The target was bacteriophage lambda head decoration protein D: MPIAGKTTETYIPGNYIAGSTPLIATESGTLVSGQNLTDRAVLGRIDASKKLTLCNPGASDGSQTPVGILVHATNASSGDKTIQFYKAGCFFADALVWHAGFDSTAKKLAAFDRASISIR

The starting design was a 68-residue minibinder: SGYIMIKDGNVSVFDEDDNVVAFWNLRYGALMYVNKDYSKKDILKIIKEFIKEYKKGKVPYKKVDLKR

Predicted complex (target, then binder):
Amino acid sequence: MPIAGKTTETYIPGNYIAGSTPLIATESGTLVSGQNLTDRAVLGRIDASKKLTLCNPGASDGSQTPVGILVHATNASSGDKTIQFYKAGCFFADALVWHAGFDSTAKKLAAFDRASISIR
Amino acid sequence: SGYIMIKDGNVSVFDEDDNVVAFWNLRYGALMYVNKDYSKKDILKIIKEFIKEYKKGKVPYKKVDLKR
Repeated sequence: MPIAGKTTETYIPGNYIAGSTPLIATESGTLVSGQNLTDRAVLGRIDASKKLTLCNPGASDGSQTPVGILVHATNASSGDKTIQFYKAGCFFADALVWHAGFDSTAKKLAAFDRASISIR
Repeated sequence: SGYIMIKDGNVSVFDEDDNVVAFWNLRYGALMYVNKDYSKKDILKIIKEFIKEYKKGKVPYKKVDLKR
């Protein structure tokens, strides 16, 4: 059920969802202090604290493995912030916000190989 | 107090500290999250009223009164 309306050239945001399967599911979490992320950032989870951060594939603290996609732009520069993230769904890789370490389309397409998120 | 806005295919309600109170996904036509401290019925009323207003005037943002 896409956004209806073709009466004008107005772009309606939300086209980052690539399909209906798997269905969107969301989860609450904590964005770690110091992060300032835009909508659709690819997130990893820090093993020690269970807090979320931009997924850096070069990390070694557990956050190198993507776990979700940020729903709402969130500024945690001055302290932890509660967030919502997509933990399931089908998304276009080109519409997501990636850490610079995802430096190829192949890496992006493979990022969620073992998750409920499908990248297209 | 707080605000409601439409962005990225979601209609989202925030408190005055920018914490997410609720959001509705326009593609699925469903309420995806409501903070437990708020009434689901009250939040749905705010969201549905905003969607009607947006369809009339395409204003993507509105201040709202939130009650816990």

The site combined strand residues of the target, including Arg40, Gln84 and Tyr86, with loops carrying Tyr16, Ile24, Asp39 and His72. At the outset, the binder's Lys7 and Asp8 formed salt bridges to Asp39 and Arg40, its Phe14 and Phe23 lay against His72, and its Tyr33 rested on Gln84. Every structure and binding outcome here was predicted by a computer model, and none was measured. Each mutant was compared with the best design up to that point, the baseline.

The first mutant, L26V, ranked lower. The binder's Leu26, in a loop, had no steady target contact, and with valine the model could not place the binder reliably. The contacts offered no explanation.

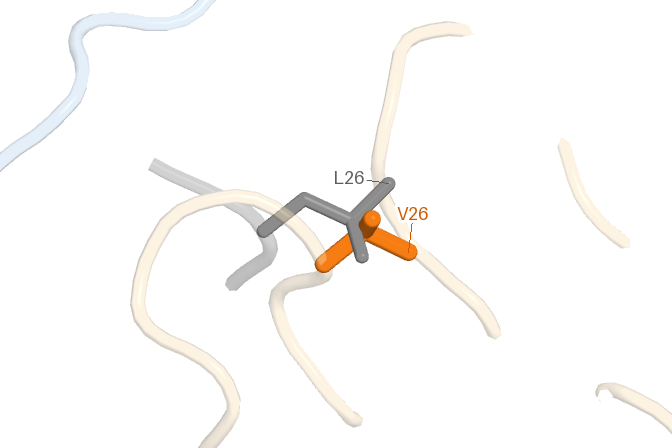
L26V, with no target residue near enough to draw; close-ups show the old side chain in gray, the new in orange and target residues in blue. Each close-up shows one of several predicted models, with close polar atoms joined by dashes; the text follows the consensus of the predictions, so the two can differ.

D8N left the ranking essentially unchanged. The binder's loop residue Asp8 paired with the target's Arg40 but also sat near the negative Asp39. Asparagine gave up the salt bridge and hydrogen-bonded to Asp39, plausibly an even trade.

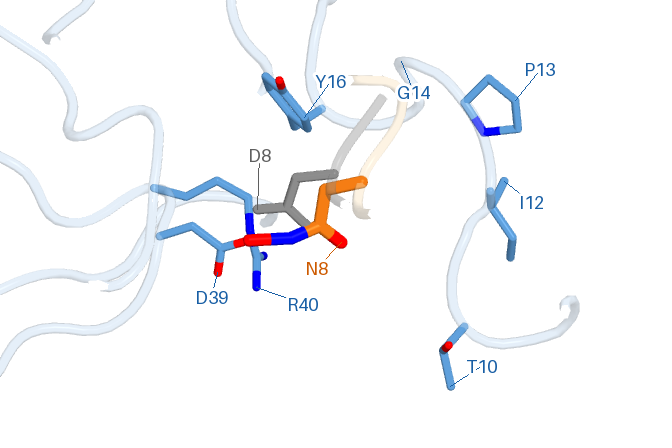
D8N beside the target's Tyr16, Asp39 and Arg40.

Reversing the charge with D8R also made no real difference. Arginine paired with the target's Asp39 but faced the positive Arg40, so either charge met both attraction and repulsion.

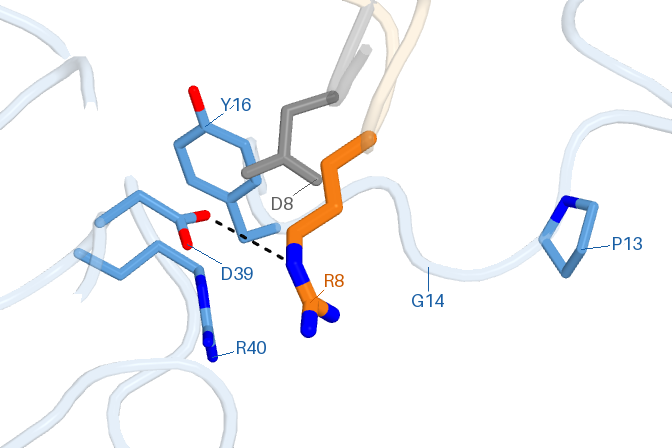
D8R with target residues Tyr16, Asp39 and Arg40.

N25L was expected to enhance affinity and became the baseline. On the binder's third strand, Asn25 had only grazed the target's Ile17, Ile24 and Tyr86. Leucine packed against Ile24, probably a better match for that hydrophobic side chain. The binder also shifted, bringing its Asn10 against the target's Val71 and breaking the bridge from Asp8 to Arg40.

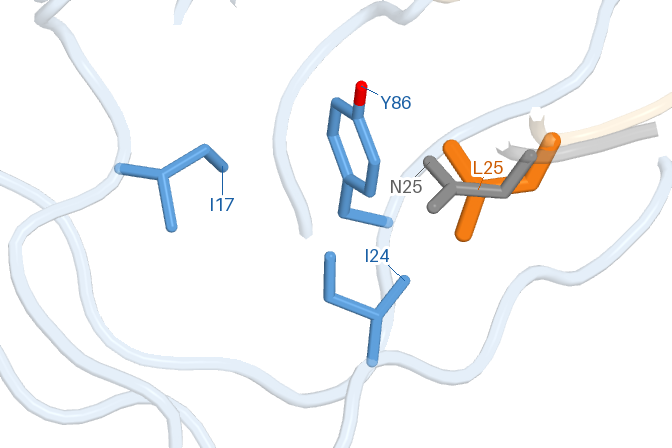
N25L among the target's Ile17, Ile24 and Tyr86.

F14Y+L26Y ranked lower. On the binder's second strand, Tyr14 kept the contact with the target's His72 and added a hydrogen bond to the Ala73 backbone. Leu26 had by now been resting on the target's Tyr11, whereas Tyr26 lay on Pro13, and the binder's Asp8 and Val20 lost packing. Neither mutation could be blamed alone.

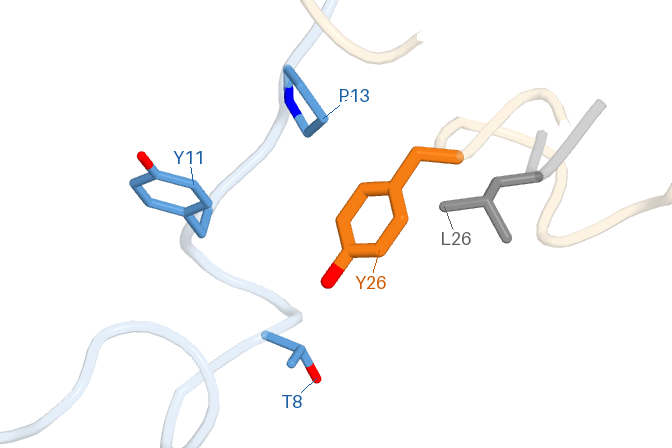
L26Y near the target's Thr8, Tyr11 and Pro13.

F14Q was expected to reduce affinity sharply. It removed the ring that had packed on the target's His72, and no dependable pose remained. A flexible, polar side chain was apparently a poor substitute for that flat surface.

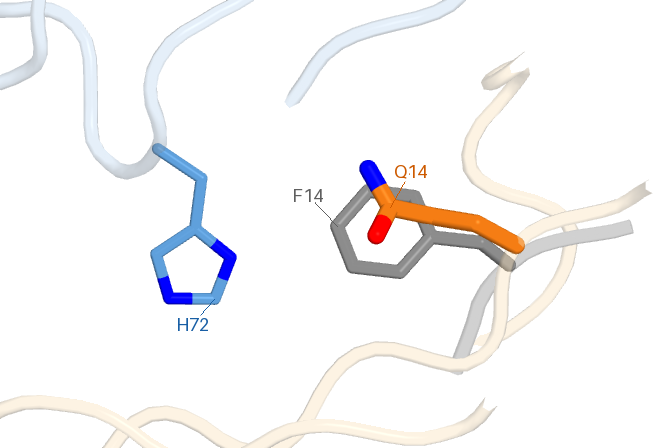
F14Q next to the target's His72.

R27Y+G29D ranked higher, and both mutations were carried forward. The binder's loop residue Arg27 had only brushed the target, but tyrosine settled against its Tyr11, Pro13, Ile17 and Ile24, a largely nonpolar patch suited to a ring. Position 29, on the fourth strand, made no steady contact before or after. Tyrosine was thus the likelier contributor, though it was not tested alone.

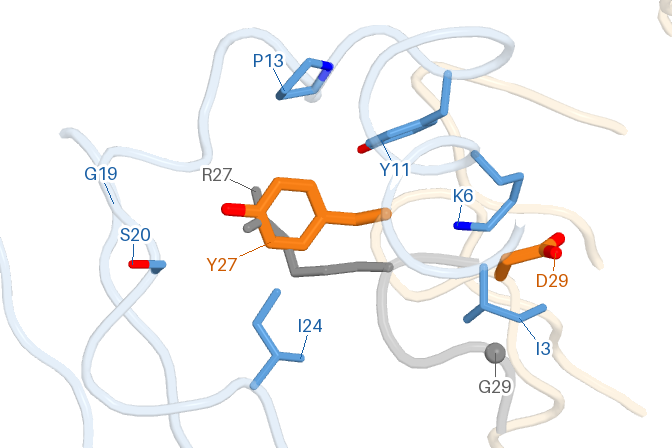
R27Y+G29D with target residues including Tyr11, Pro13 and Ile24.

With L25A, the ranking fell steeply and the pose became uncertain. Leu25 had packed on the target's Ile24, and alanine was presumably too short to do so.

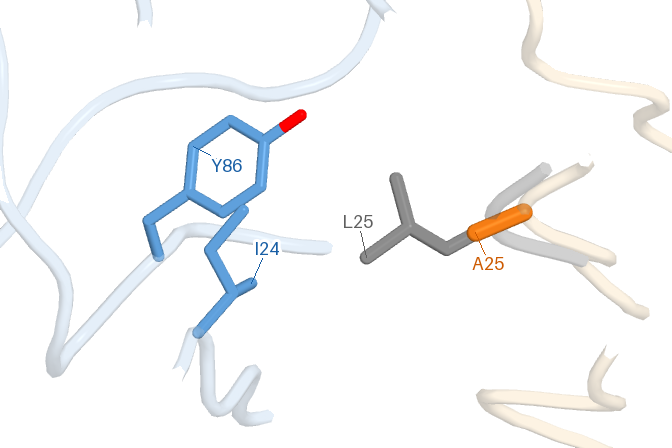
L25A near the target's Ile24 and Tyr86.

G9V+N19G ranked far lower, with no reliable pose. In the binder's loops, Gly9 had skimmed the target's Tyr11, while Asn19 had packed on Thr82 and hydrogen-bonded to its backbone. Losing that side chain, or straining a turn with valine, could each have been responsible.

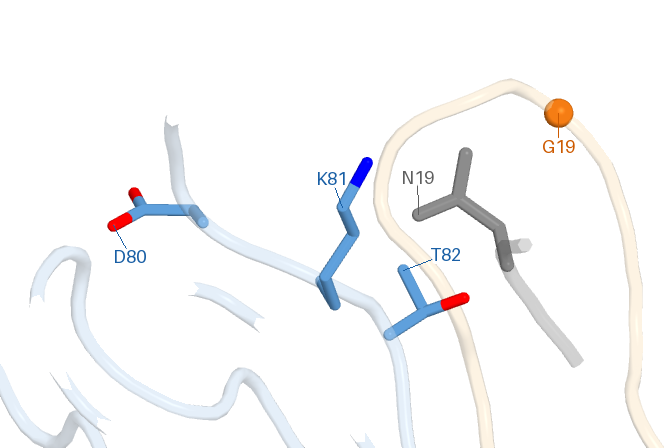
N19G, laid onto the earlier design's pose, beside the target's Asp80, Lys81 and Thr82.

D18L+D29N was expected to reduce affinity. Binder loop position 18 hardly reached the target's Lys81 with either side chain, and position 29 still had no steady partner. Asp8 even regained its bridge to the target's Arg40, so the contacts did not account for the decline.

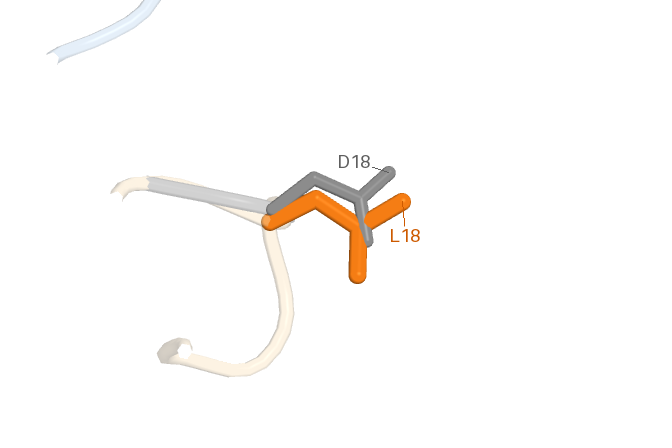
D18L, with no target residue within drawing range.

Y33L+K55N dropped well below the baseline and could not be placed with confidence. Tyr33, on the binder's fourth strand, had lain against the target's Gln84, while Lys55, in the helix, had no steady contact. The lost ring was a plausible cause, but the mutations were not separated.

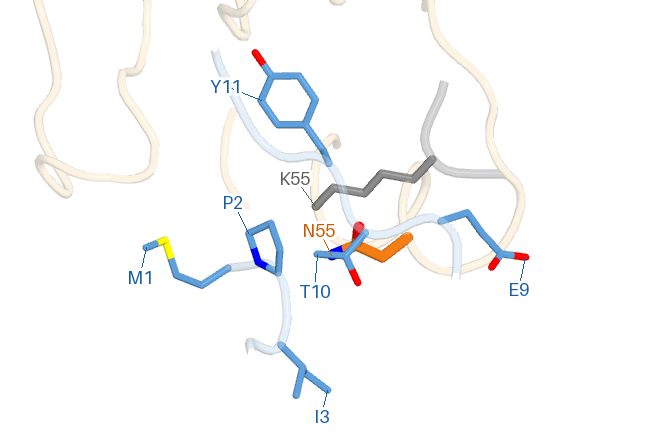
K55N near the target's Glu9, Thr10 and Tyr11.

For F14Y+L25K, predicted affinity was greatly reduced, and no trustworthy pose emerged. The binder's Phe14 and Leu25 had packed on the target's His72 and Ile24. A charge beside isoleucine was probably unfavorable, although Tyr14 may have shared the blame.

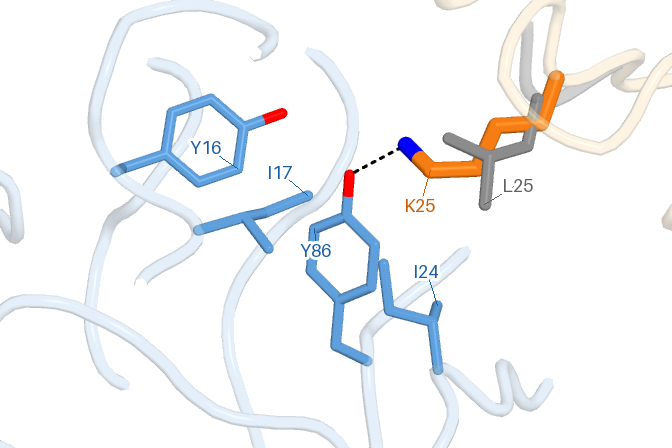
L25K among the target's Tyr16, Ile17, Ile24 and Tyr86.

K7N+F14L also ranked far lower. On the binder's first strand, Asn7 lost the salt bridge that lysine had made to the target's Asp39, and Leu14 scarcely reached His72. New packing by the binder's Asp8 and Phe23 evidently did not compensate.

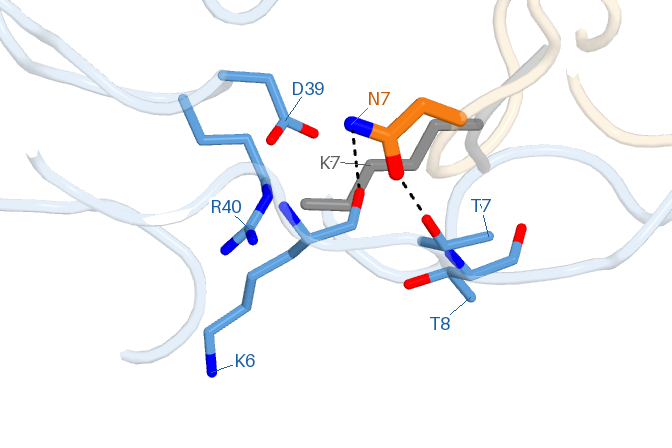
K7N near the target's Asp39 and Arg40.

A large fall in rank followed F23M+Y33H, which left the pose unresolved. Phe23, on the binder's third strand, had covered the target's Thr26, Val71 and His72, and Tyr33 had met Gln84. Either or both of these broad rings may have been needed.

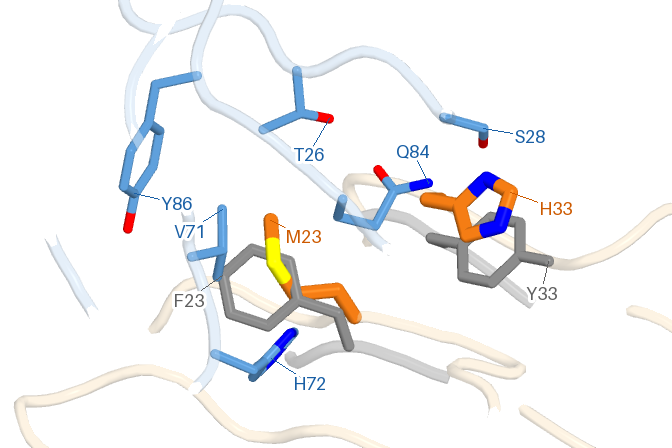
F23M+Y33H facing the target's Thr26, Val71, His72 and Gln84.

D8E+L26V was expected to enhance affinity substantially and became the baseline. Like Asp8, Glu8 sat near the target's Asp39, but it also bridged to Arg40 and hydrogen-bonded through its backbone to Tyr16. Leu26 had touched only the target's Tyr11, whereas Val26 nestled against Tyr11, Ile12 and Pro13. The binder's Trp24 and Asp29 gained hydrogen bonds to Tyr11, and its Ile51 packed there too. L26V had ranked lower in the starting design, so its effect may have depended on the accompanying mutations.

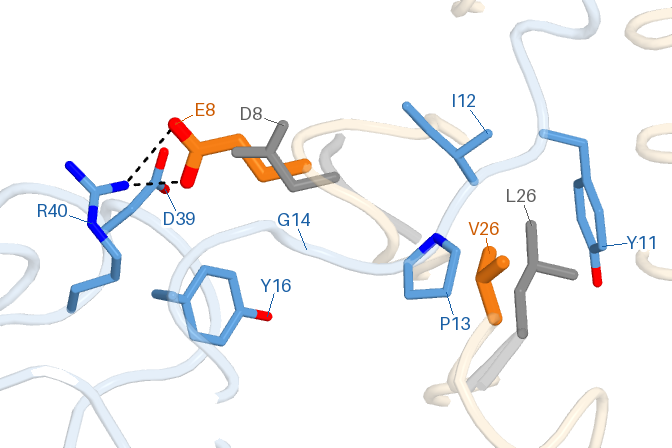
D8E+L26V with the target's Tyr11, Ile12, Pro13, Tyr16, Asp39 and Arg40.

E8N ranked about level with the baseline, which kept Glu8. Asparagine retained the backbone bond to the target's Tyr16 and exchanged the Arg40 bridge for a hydrogen bond to Asp39. That suggested the bridge was not essential to the preceding gain.

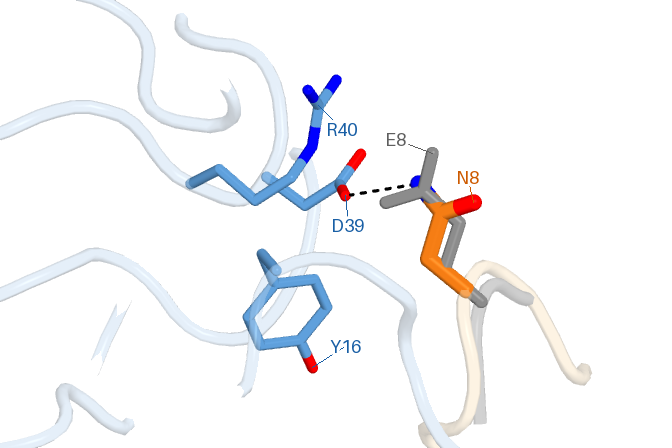
E8N alongside the target's Tyr16, Asp39 and Arg40.

K7Y+D17N was expected to reduce affinity. Tyr7 still packed on the target's Asp39 but could form no salt bridge, and the binder's Glu8 lost its bridge to Arg40. Loop position 17 kept its backbone bond to the target's Lys81, making the lost charge pairs the more visible explanation.

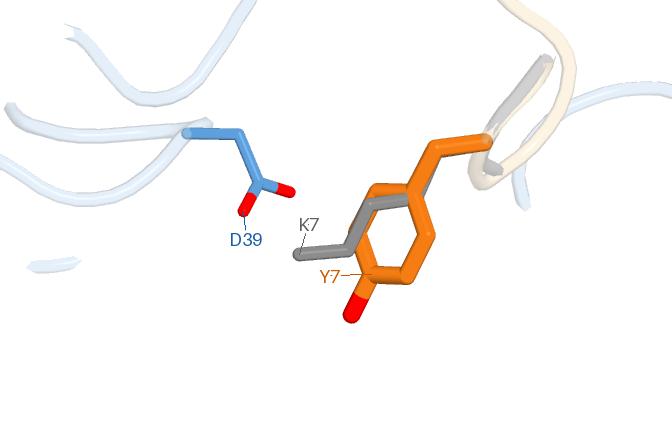
K7Y beside the target's Asp39.

D17N+A22G ranked much lower. Asn17 again held the backbone bond to the target's Lys81, and binder position 22, on the third strand, had no steady contact either way. Yet the pose moved: despite new contacts elsewhere, the binder's Glu8 lost Arg40 and its Asn10 lost a hydrogen bond to Tyr16. Glycine may have loosened the strand, though D17N was never tested alone.

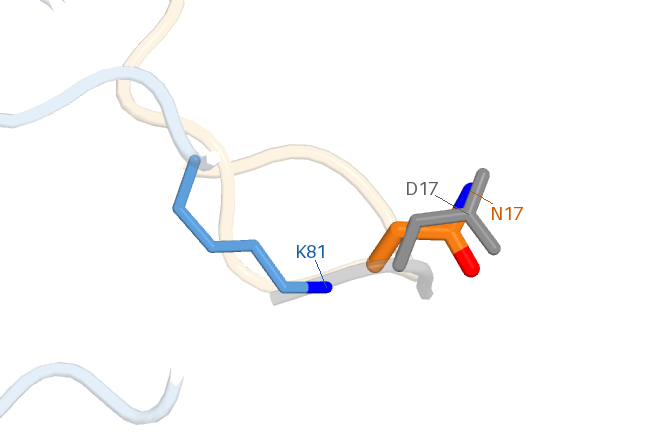
D17N next to the target's Lys81.

The best design overall carried D8E+N25L+L26V+R27Y+G29D and ranked far higher than the start, with a confidently predicted interface: SGYIMIKEGNVSVFDEDDNVVAFWLVYYDALMYVNKDYSKKDILKIIKEFIKEYKKGKVPYKKVDLKR

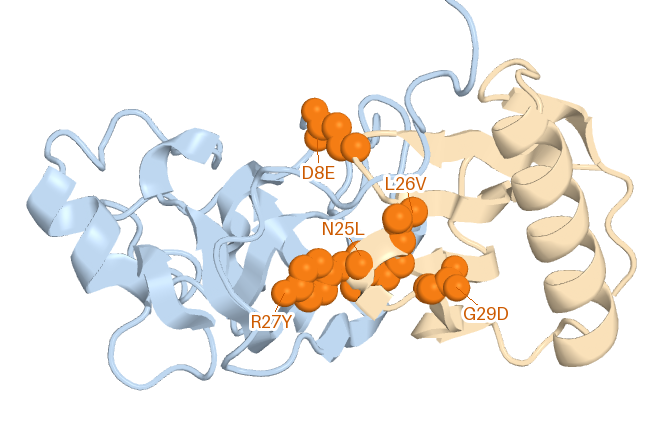
The whole final complex, with the target pale blue, the binder pale orange and side chains that differ from the start as orange spheres.

So what did this target want? The predictions favored hydrophobic packing from binder positions 25 to 27: leucine against the target's Ile24, valine against Tyr11 to Pro13 in this sequence context, and tyrosine across Pro13, Ile17 and Ile24. They favored keeping Phe14 against His72 and, on the evidence of paired mutations only, Phe23 by Val71 and His72, Tyr33 on Gln84, Asn19 at Thr82 and a positive Lys7 opposite Asp39. Binder position 8, between opposite target charges, tolerated several polar side chains.

The predictions argued against a small or charged residue at position 25, against replacing the interface rings with nonaromatic side chains and, more tentatively, against glycine in the third strand. They also favored judging each mutation in context, since the same valine appeared in both a lower-ranked mutant and the best design.